The surface this binder covers combines a helical patch with a stretch of loop near the target's N-terminus. It offers an exposed tryptophan and several aliphatic side chains, bordered by lysines and arginines. The target is an AraC family transcriptional regulator from Pseudomonas, possibly a single domain of it, and the binder is a 65-residue miniprotein.

Target sequence: MAHASLIAVSTPVTPTAKTTGGLSPWREKLVKKMILDGLSETLEITRLAEACALSRSHFSRAFKRSTGQSPQAWIRAQRIARAKHLMQSTDLTLTQISLECGFCDQAHFCHLFTHSAGISPFAWRSRVQRAQPYALGAG

Starting binder sequence: QRRRRRASGMSEADLREMRRMYRRLERIMRKYGPKGRSRELRRMIRSILEFLREELREDERDDRQ

All structures here are computer models, and every effect on binding is predicted from them rather than measured.

At the start, the binder's first helix surrounds target W26 with D14, E17, M18 and M21, helped by L52 from the second helix. The second helix also covers target L6, L30, M34 and A51, and forms salt bridges to target R47 and K29. Each variant is compared with the baseline, the best design up to that point. Substituted positions always belong to the binder.

M to N at position 18 and L to V at position 41, placed in the baseline, shift predicted binding very unfavorably. In the baseline, M18 lies against target W26 and L41 against target L6. The variant has no reliable modelled pose, so its new contacts are unknown. Both replacements are shorter and asparagine is polar, so the pair may weaken two hydrophobic contacts at once.

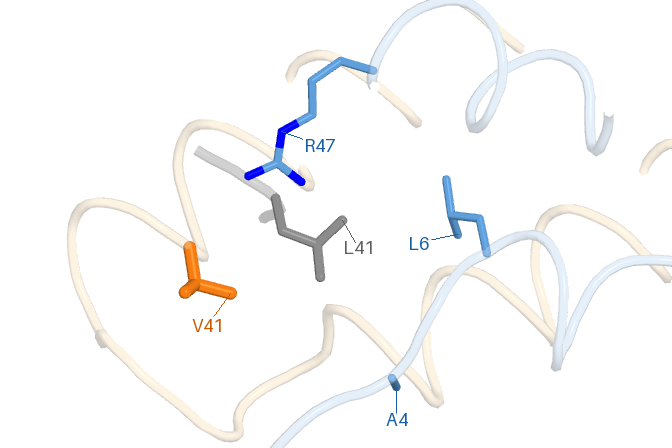
L to V at position 41, overlaid on the baseline pose near target A4, L6 and R47, with the old side chain gray, the new one orange and target residues blue. In every panel, a dashed line is a polar contact in that particular model; some don't hold up in repeat predictions, and the text doesn't count them.

The variant with D to R at position 14 and R to K at position 37 is predicted to bind far less avidly than the baseline. D14 normally rests on target W26, while R37, in a loop, only grazes target A2. No dependable pose emerges. Reversing the charge at 14 is the more drastic change, and it could be unwelcome near target R27 and K29.

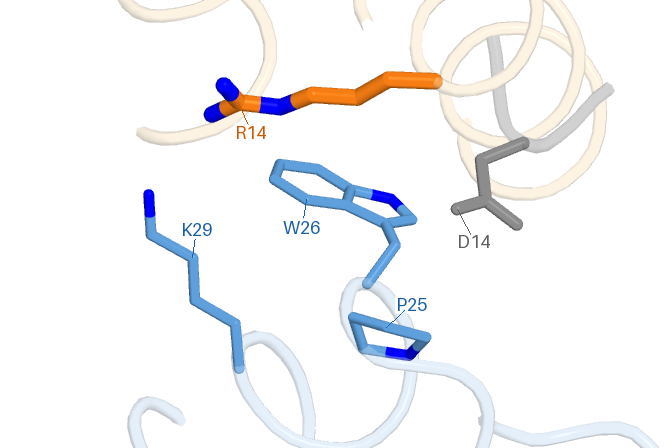
D to R at position 14, with target P25, W26 and K29.

Swapping in D to E at position 14 and L to M at position 41 is expected to leave an about equally good binder. E14 keeps the negative charge but only brushes target P25 and W26. M41 gives up target L6 for slight contact with R47 and E50. Close packing at these two positions therefore seems dispensable.

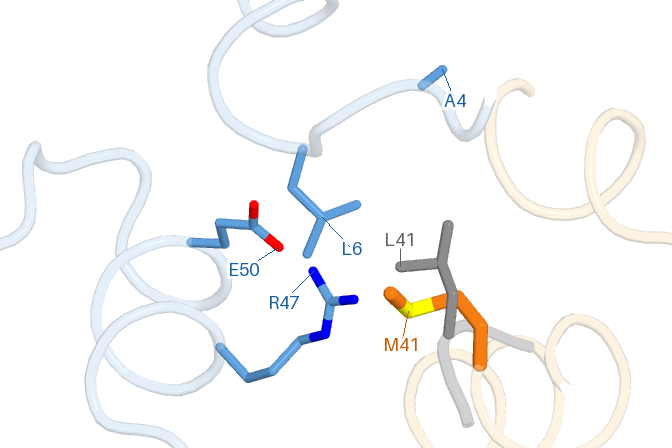
L to M at position 41, with target A4, L6, R47 and E50.

Versus the baseline, M to I at position 18 with R to A at position 20 is predicted to bind far worse. The model cannot place this variant with confidence. R20 has no stable target contact to lose, so suspicion falls on position 18. Isoleucine is hydrophobic, but its branched shape may fit target W26 less well than flexible methionine does.

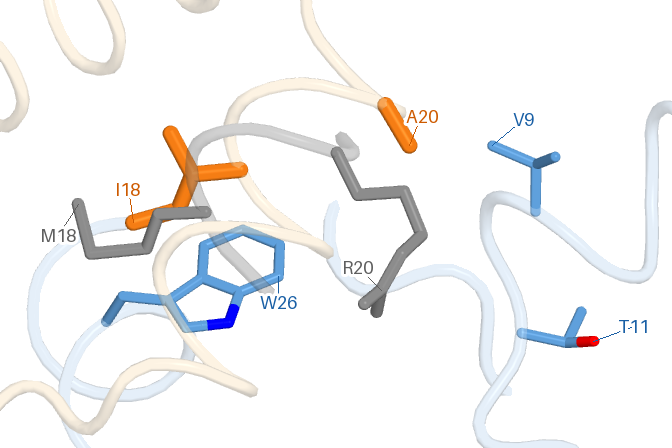
M to I at position 18 and R to A at position 20, with target V9, T11 and W26.

With R to Y at position 37 and S to T at position 38, the binder's modelled hold on the target is weaker. The faint contact between R37 and target A2 disappears, and neither new loop residue touches the target consistently. So small a change in contacts does not explain the loss.

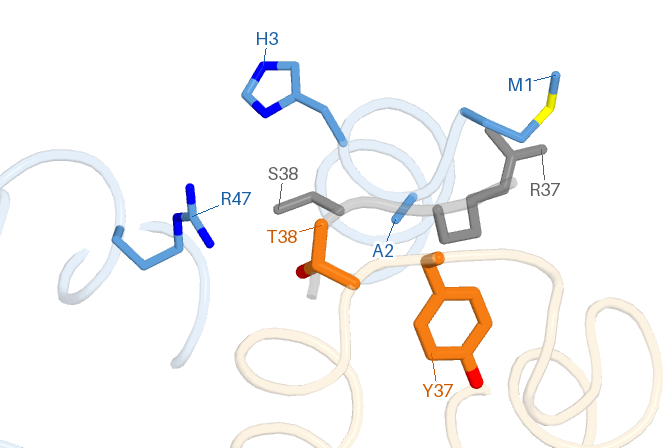
R to Y at position 37 and S to T at position 38, with target M1, A2, H3 and R47.

Placing M to L at position 21 and I to V at position 48 in the baseline leaves predicted binding about where it was. L21 still packs against target W26, and the smaller V48 keeps target L30 but loses A51. Elsewhere, binder L25 settles on target L6 and binder R43 pairs with target E41, which may offset that loss. The starting design remains the baseline.

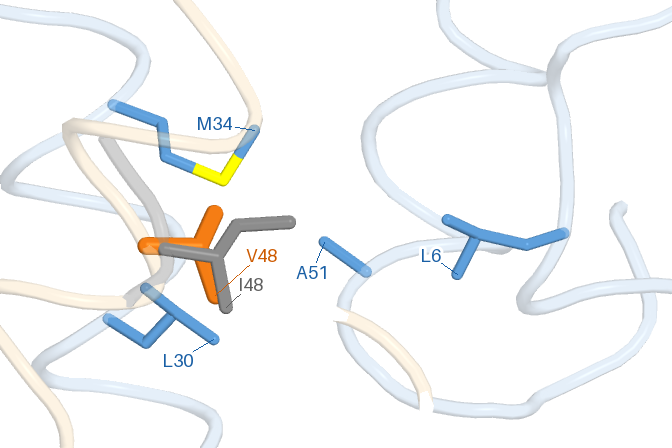
I to V at position 48, with target L6, L30, M34 and A51.

A variant carrying D to K at position 14 and S to E at position 38 is expected to bind much less avidly. It yields no trustworthy pose. S38 has no steady contact in the baseline, whereas D14 sits on target W26. Both lysine and arginine at 14 now accompany large losses while glutamate is tolerated, which suggests that positive charge suits this spot poorly.

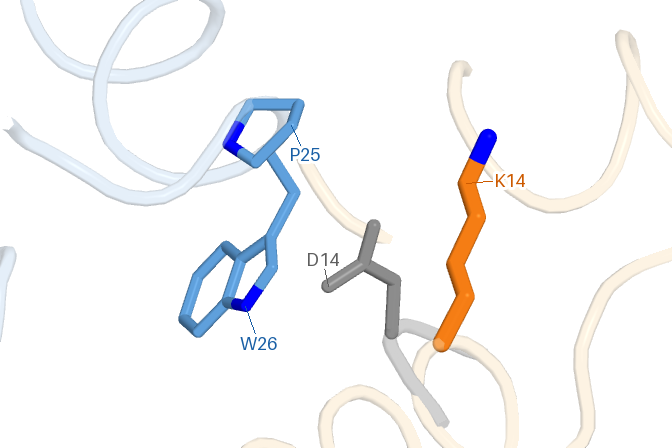
D to K at position 14, overlaid on the baseline pose beside target P25 and W26.

Introducing R to P at position 20 and M to S at position 21 is expected to make a far weaker binder. Its placement on the target is uncertain, and either substitution could be responsible. Proline lacks the backbone NH needed to continue a helix, and serine is too small and polar to cover target W26 as M21 does.

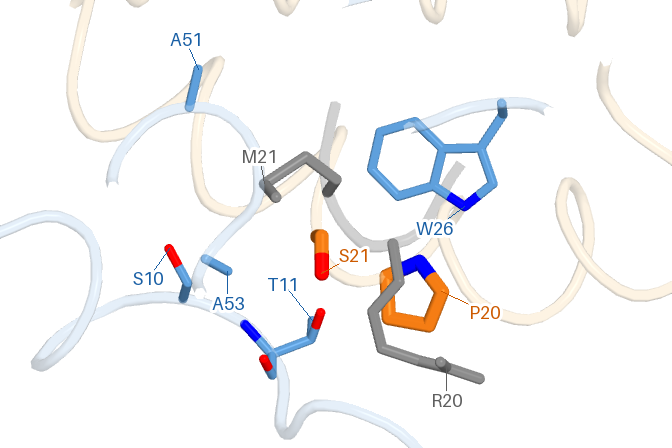
R to P at position 20 and M to S at position 21, overlaid on the baseline pose near target S10, T11, W26, A51 and A53.

Compared with the baseline, I to R at position 28 with I to V at position 45 binds worse in the prediction. The two isoleucines originally meet the target's N-terminal loop, I28 at V9 and I45 at L6. The variant's pose is unresolved, but adding a charge and trimming a side chain plausibly make a poorer cover for these greasy residues.

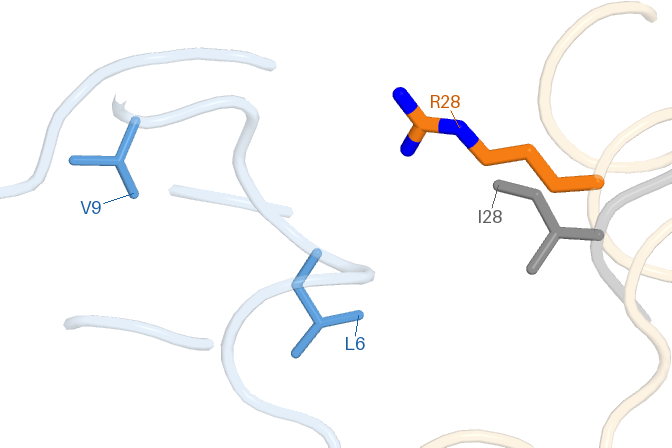
I to R at position 28, with target L6 and V9.

In the variant with M to Q at position 18 and E to L at position 40, the predicted hold is much weaker. No convincing pose is found. Leucine cannot replace the salt bridge from E40 to target R47, and glutamine brings a polar amide to target W26. Every replacement of M18 so far accompanies a large loss, though always alongside a second substitution.

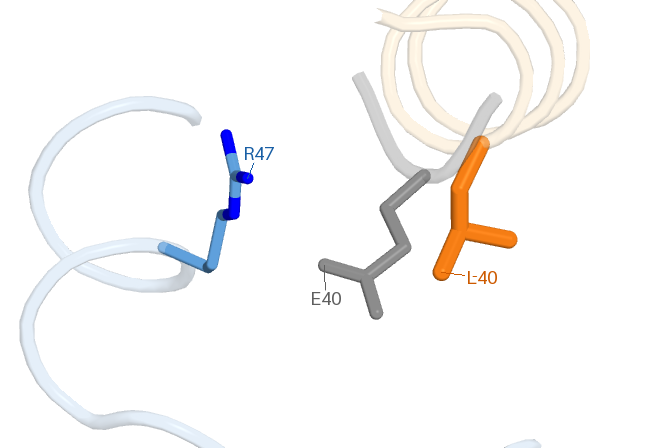
E to L at position 40, overlaid on the baseline pose beside target R47.

L to F at position 25 and E to R at position 55 together shift computed binding unfavorably. The binder changes pose, and F25 lies on target A51 where L25 had grazed L6. Binder M21, R43 and I48 gain contacts, while M44 loses target L6. The clearest chemical cost is at 55, where a salt bridge to target K29 gives way to two positive charges close together.

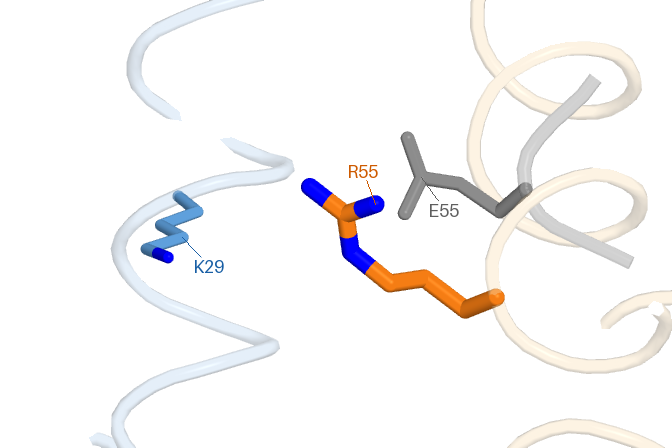
E to R at position 55, with target K29.

The variant combining S to R at position 38 and F to R at position 51 is modelled to bind far less avidly. It cannot be positioned reliably. In the baseline, S38 makes no lasting contact, but the F51 ring rests on target K29 and L30. Arginine there probably sacrifices hydrophobic packing while bringing a like charge toward the lysine.

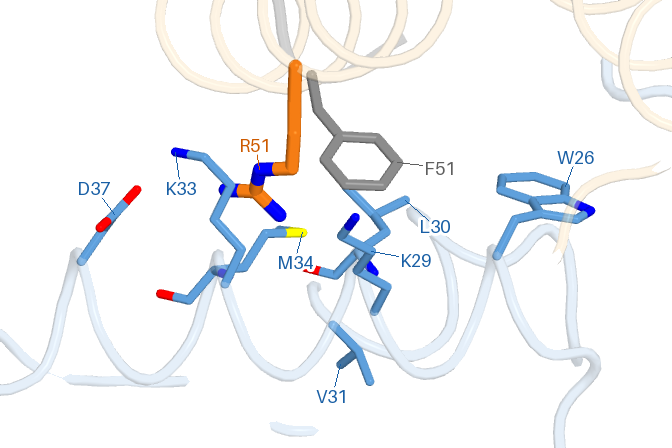
F to R at position 51, overlaid on the baseline pose near target W26, K29, L30, K33 and M34.

Swapping in R to K at position 37 and L to D at position 41 is predicted to give a stronger binder. Where L41 packed against target L6, D41 forms a salt bridge with target R47. Binder E40 loses its own bridge to that arginine, and I28 loses its packing on target V9. K37 has no steady contact, so a better-placed partner for R47 is the likelier explanation. Both substitutions enter the baseline.

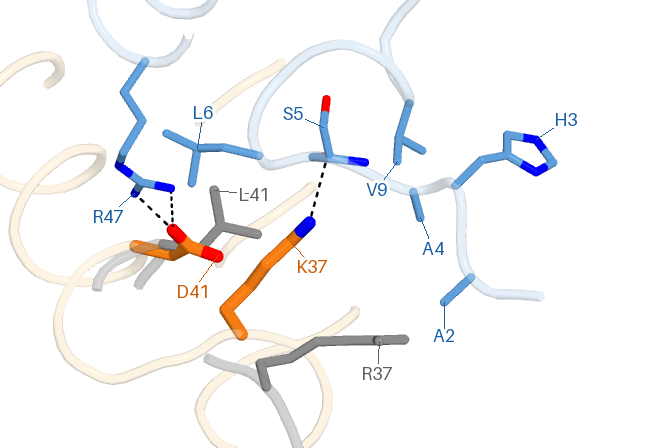
L to D at position 41 and R to K at position 37, with target residues including A2, L6, V9 and R47.

Versus this new baseline, M to Y at position 10 with M to F at position 44 is modelled to bind far better. M10 hardly reaches target W26, but Y10 packs against both P25 and W26. M44 contacts target M34 and R47, and F44 adds L6, E50 and A51, although binder I48 loses target L30. Both rings appear to cover more surface than the methionines do, and their contributions cannot be separated. Both are carried forward.

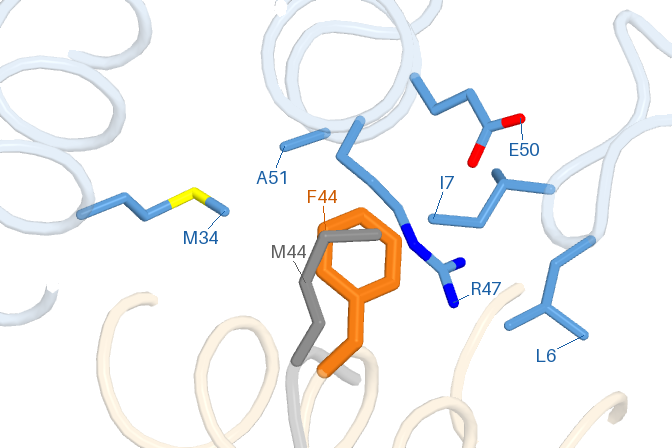
M to F at position 44, with target L6, I7, M34, R47, E50 and A51.

With S to D at position 8 and S to L at position 47, the binder's predicted hold is essentially unchanged. Neither serine has a regular contact with the target. D8 makes none either, and L47 only skims target L30 and M34, apparently burying too little to matter. Neither substitution is kept.

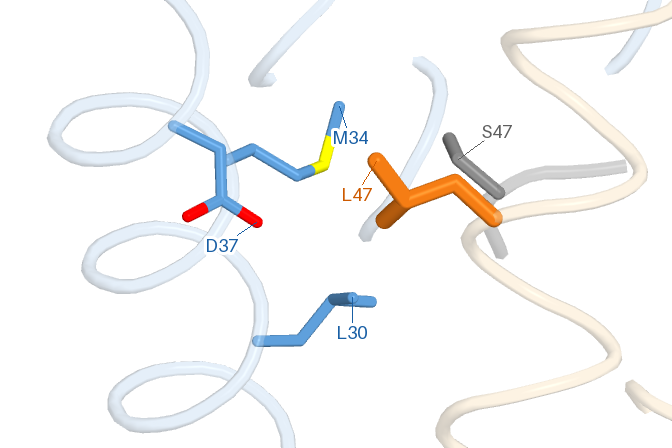
S to L at position 47, with target L30, M34 and D37.

F to Y at position 44 and L to A at position 52, placed in the baseline, move predicted binding sharply in the unfavorable direction. Y44 keeps most of the ring's contacts and hydrogen bonds to the backbone of target R47 and A51, but loses E50. A52 no longer reaches target W26 as L52 does. Binder L25 and D41 also come away from target I7 and L6, respectively. The new hydrogen bonds seem unable to repay the lost packing.

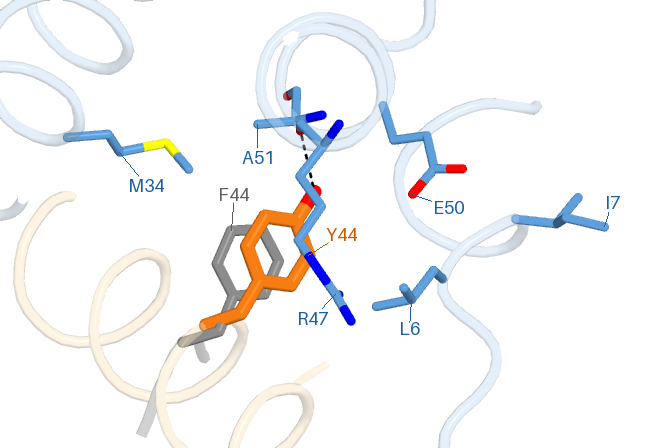
F to Y at position 44, with target L6, I7, M34, R47, E50 and A51.

The variant with M to L at position 21 and I to R at position 28 is predicted to bind less avidly than the baseline. L21 keeps target W26 but loses A53. I28 only grazes target L6, whereas R28 forms a salt bridge with target E50. The pose shifts, and binder I48 gains target L30 and M34, but L25, D41 and F44 each lose a contact. Since L21 is tolerated in an earlier variant and R28 appears in two predicted to be weaker, arginine is the more probable culprit.

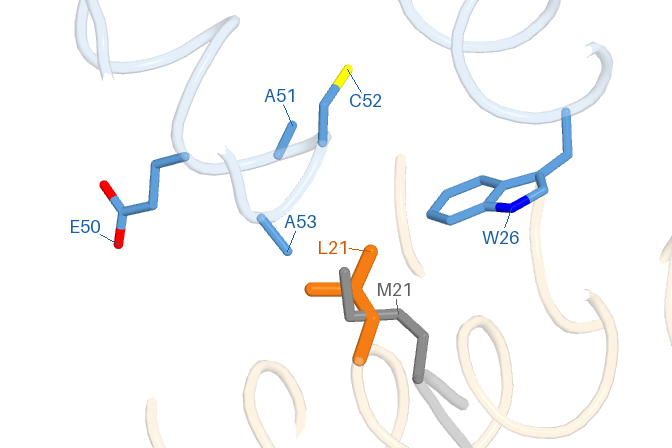
M to L at position 21, with target W26, E50, A51, C52 and A53.

The best design overall thus carries four substitutions: M to Y at position 10, R to K at position 37, L to D at position 41 and M to F at position 44. Its interface is modelled with confidence, and it is predicted to bind far better than the starting design.

Final binder sequence: QRRRRRASGYSEADLREMRRMYRRLERIMRKYGPKGKSREDRRFIRSILEFLREELREDERDDRQ

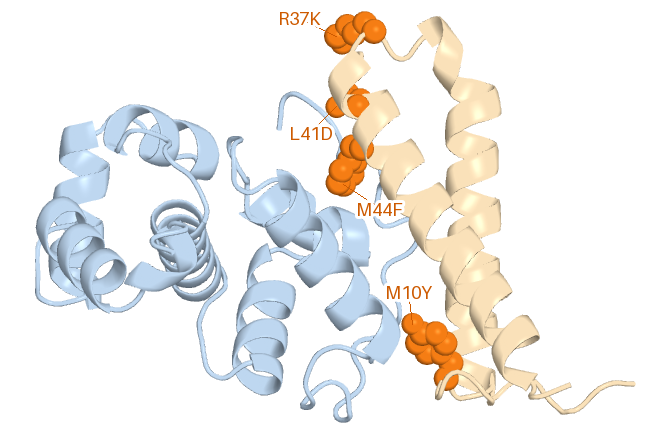
The final complex, with the target pale blue, the binder pale orange and side chains that differ from the start shown as orange spheres.

For this target, the predictions favor close coverage of W26, with binder tyrosine at 10, methionine at 18, methionine or leucine at 21 and leucine at 52. Acidic residues at binder 14 and 17 complete that site, with E17 hydrogen bonding to target W26 and pairing with R27. They also favor phenylalanine at binder 44, spanning target L6, M34, R47, E50 and A51, supported by aliphatic residues at binder 25, 45 and 48. Binder F51 covers target K29 and L30, while D41 and E55 supply negative partners for target R47 and K29.

The predictions argue against positive charge at binder positions 14, 28, 51 and 55, replacement of M18, small side chains at 21 and 52, and proline within the first helix. Because every variant changes two residues, these preferences are inferences from pairs. Taken together, they favor snug nonpolar packing bordered by well-placed acids, and an added hydrogen bond or salt bridge is no assurance of stronger predicted binding when packing is lost.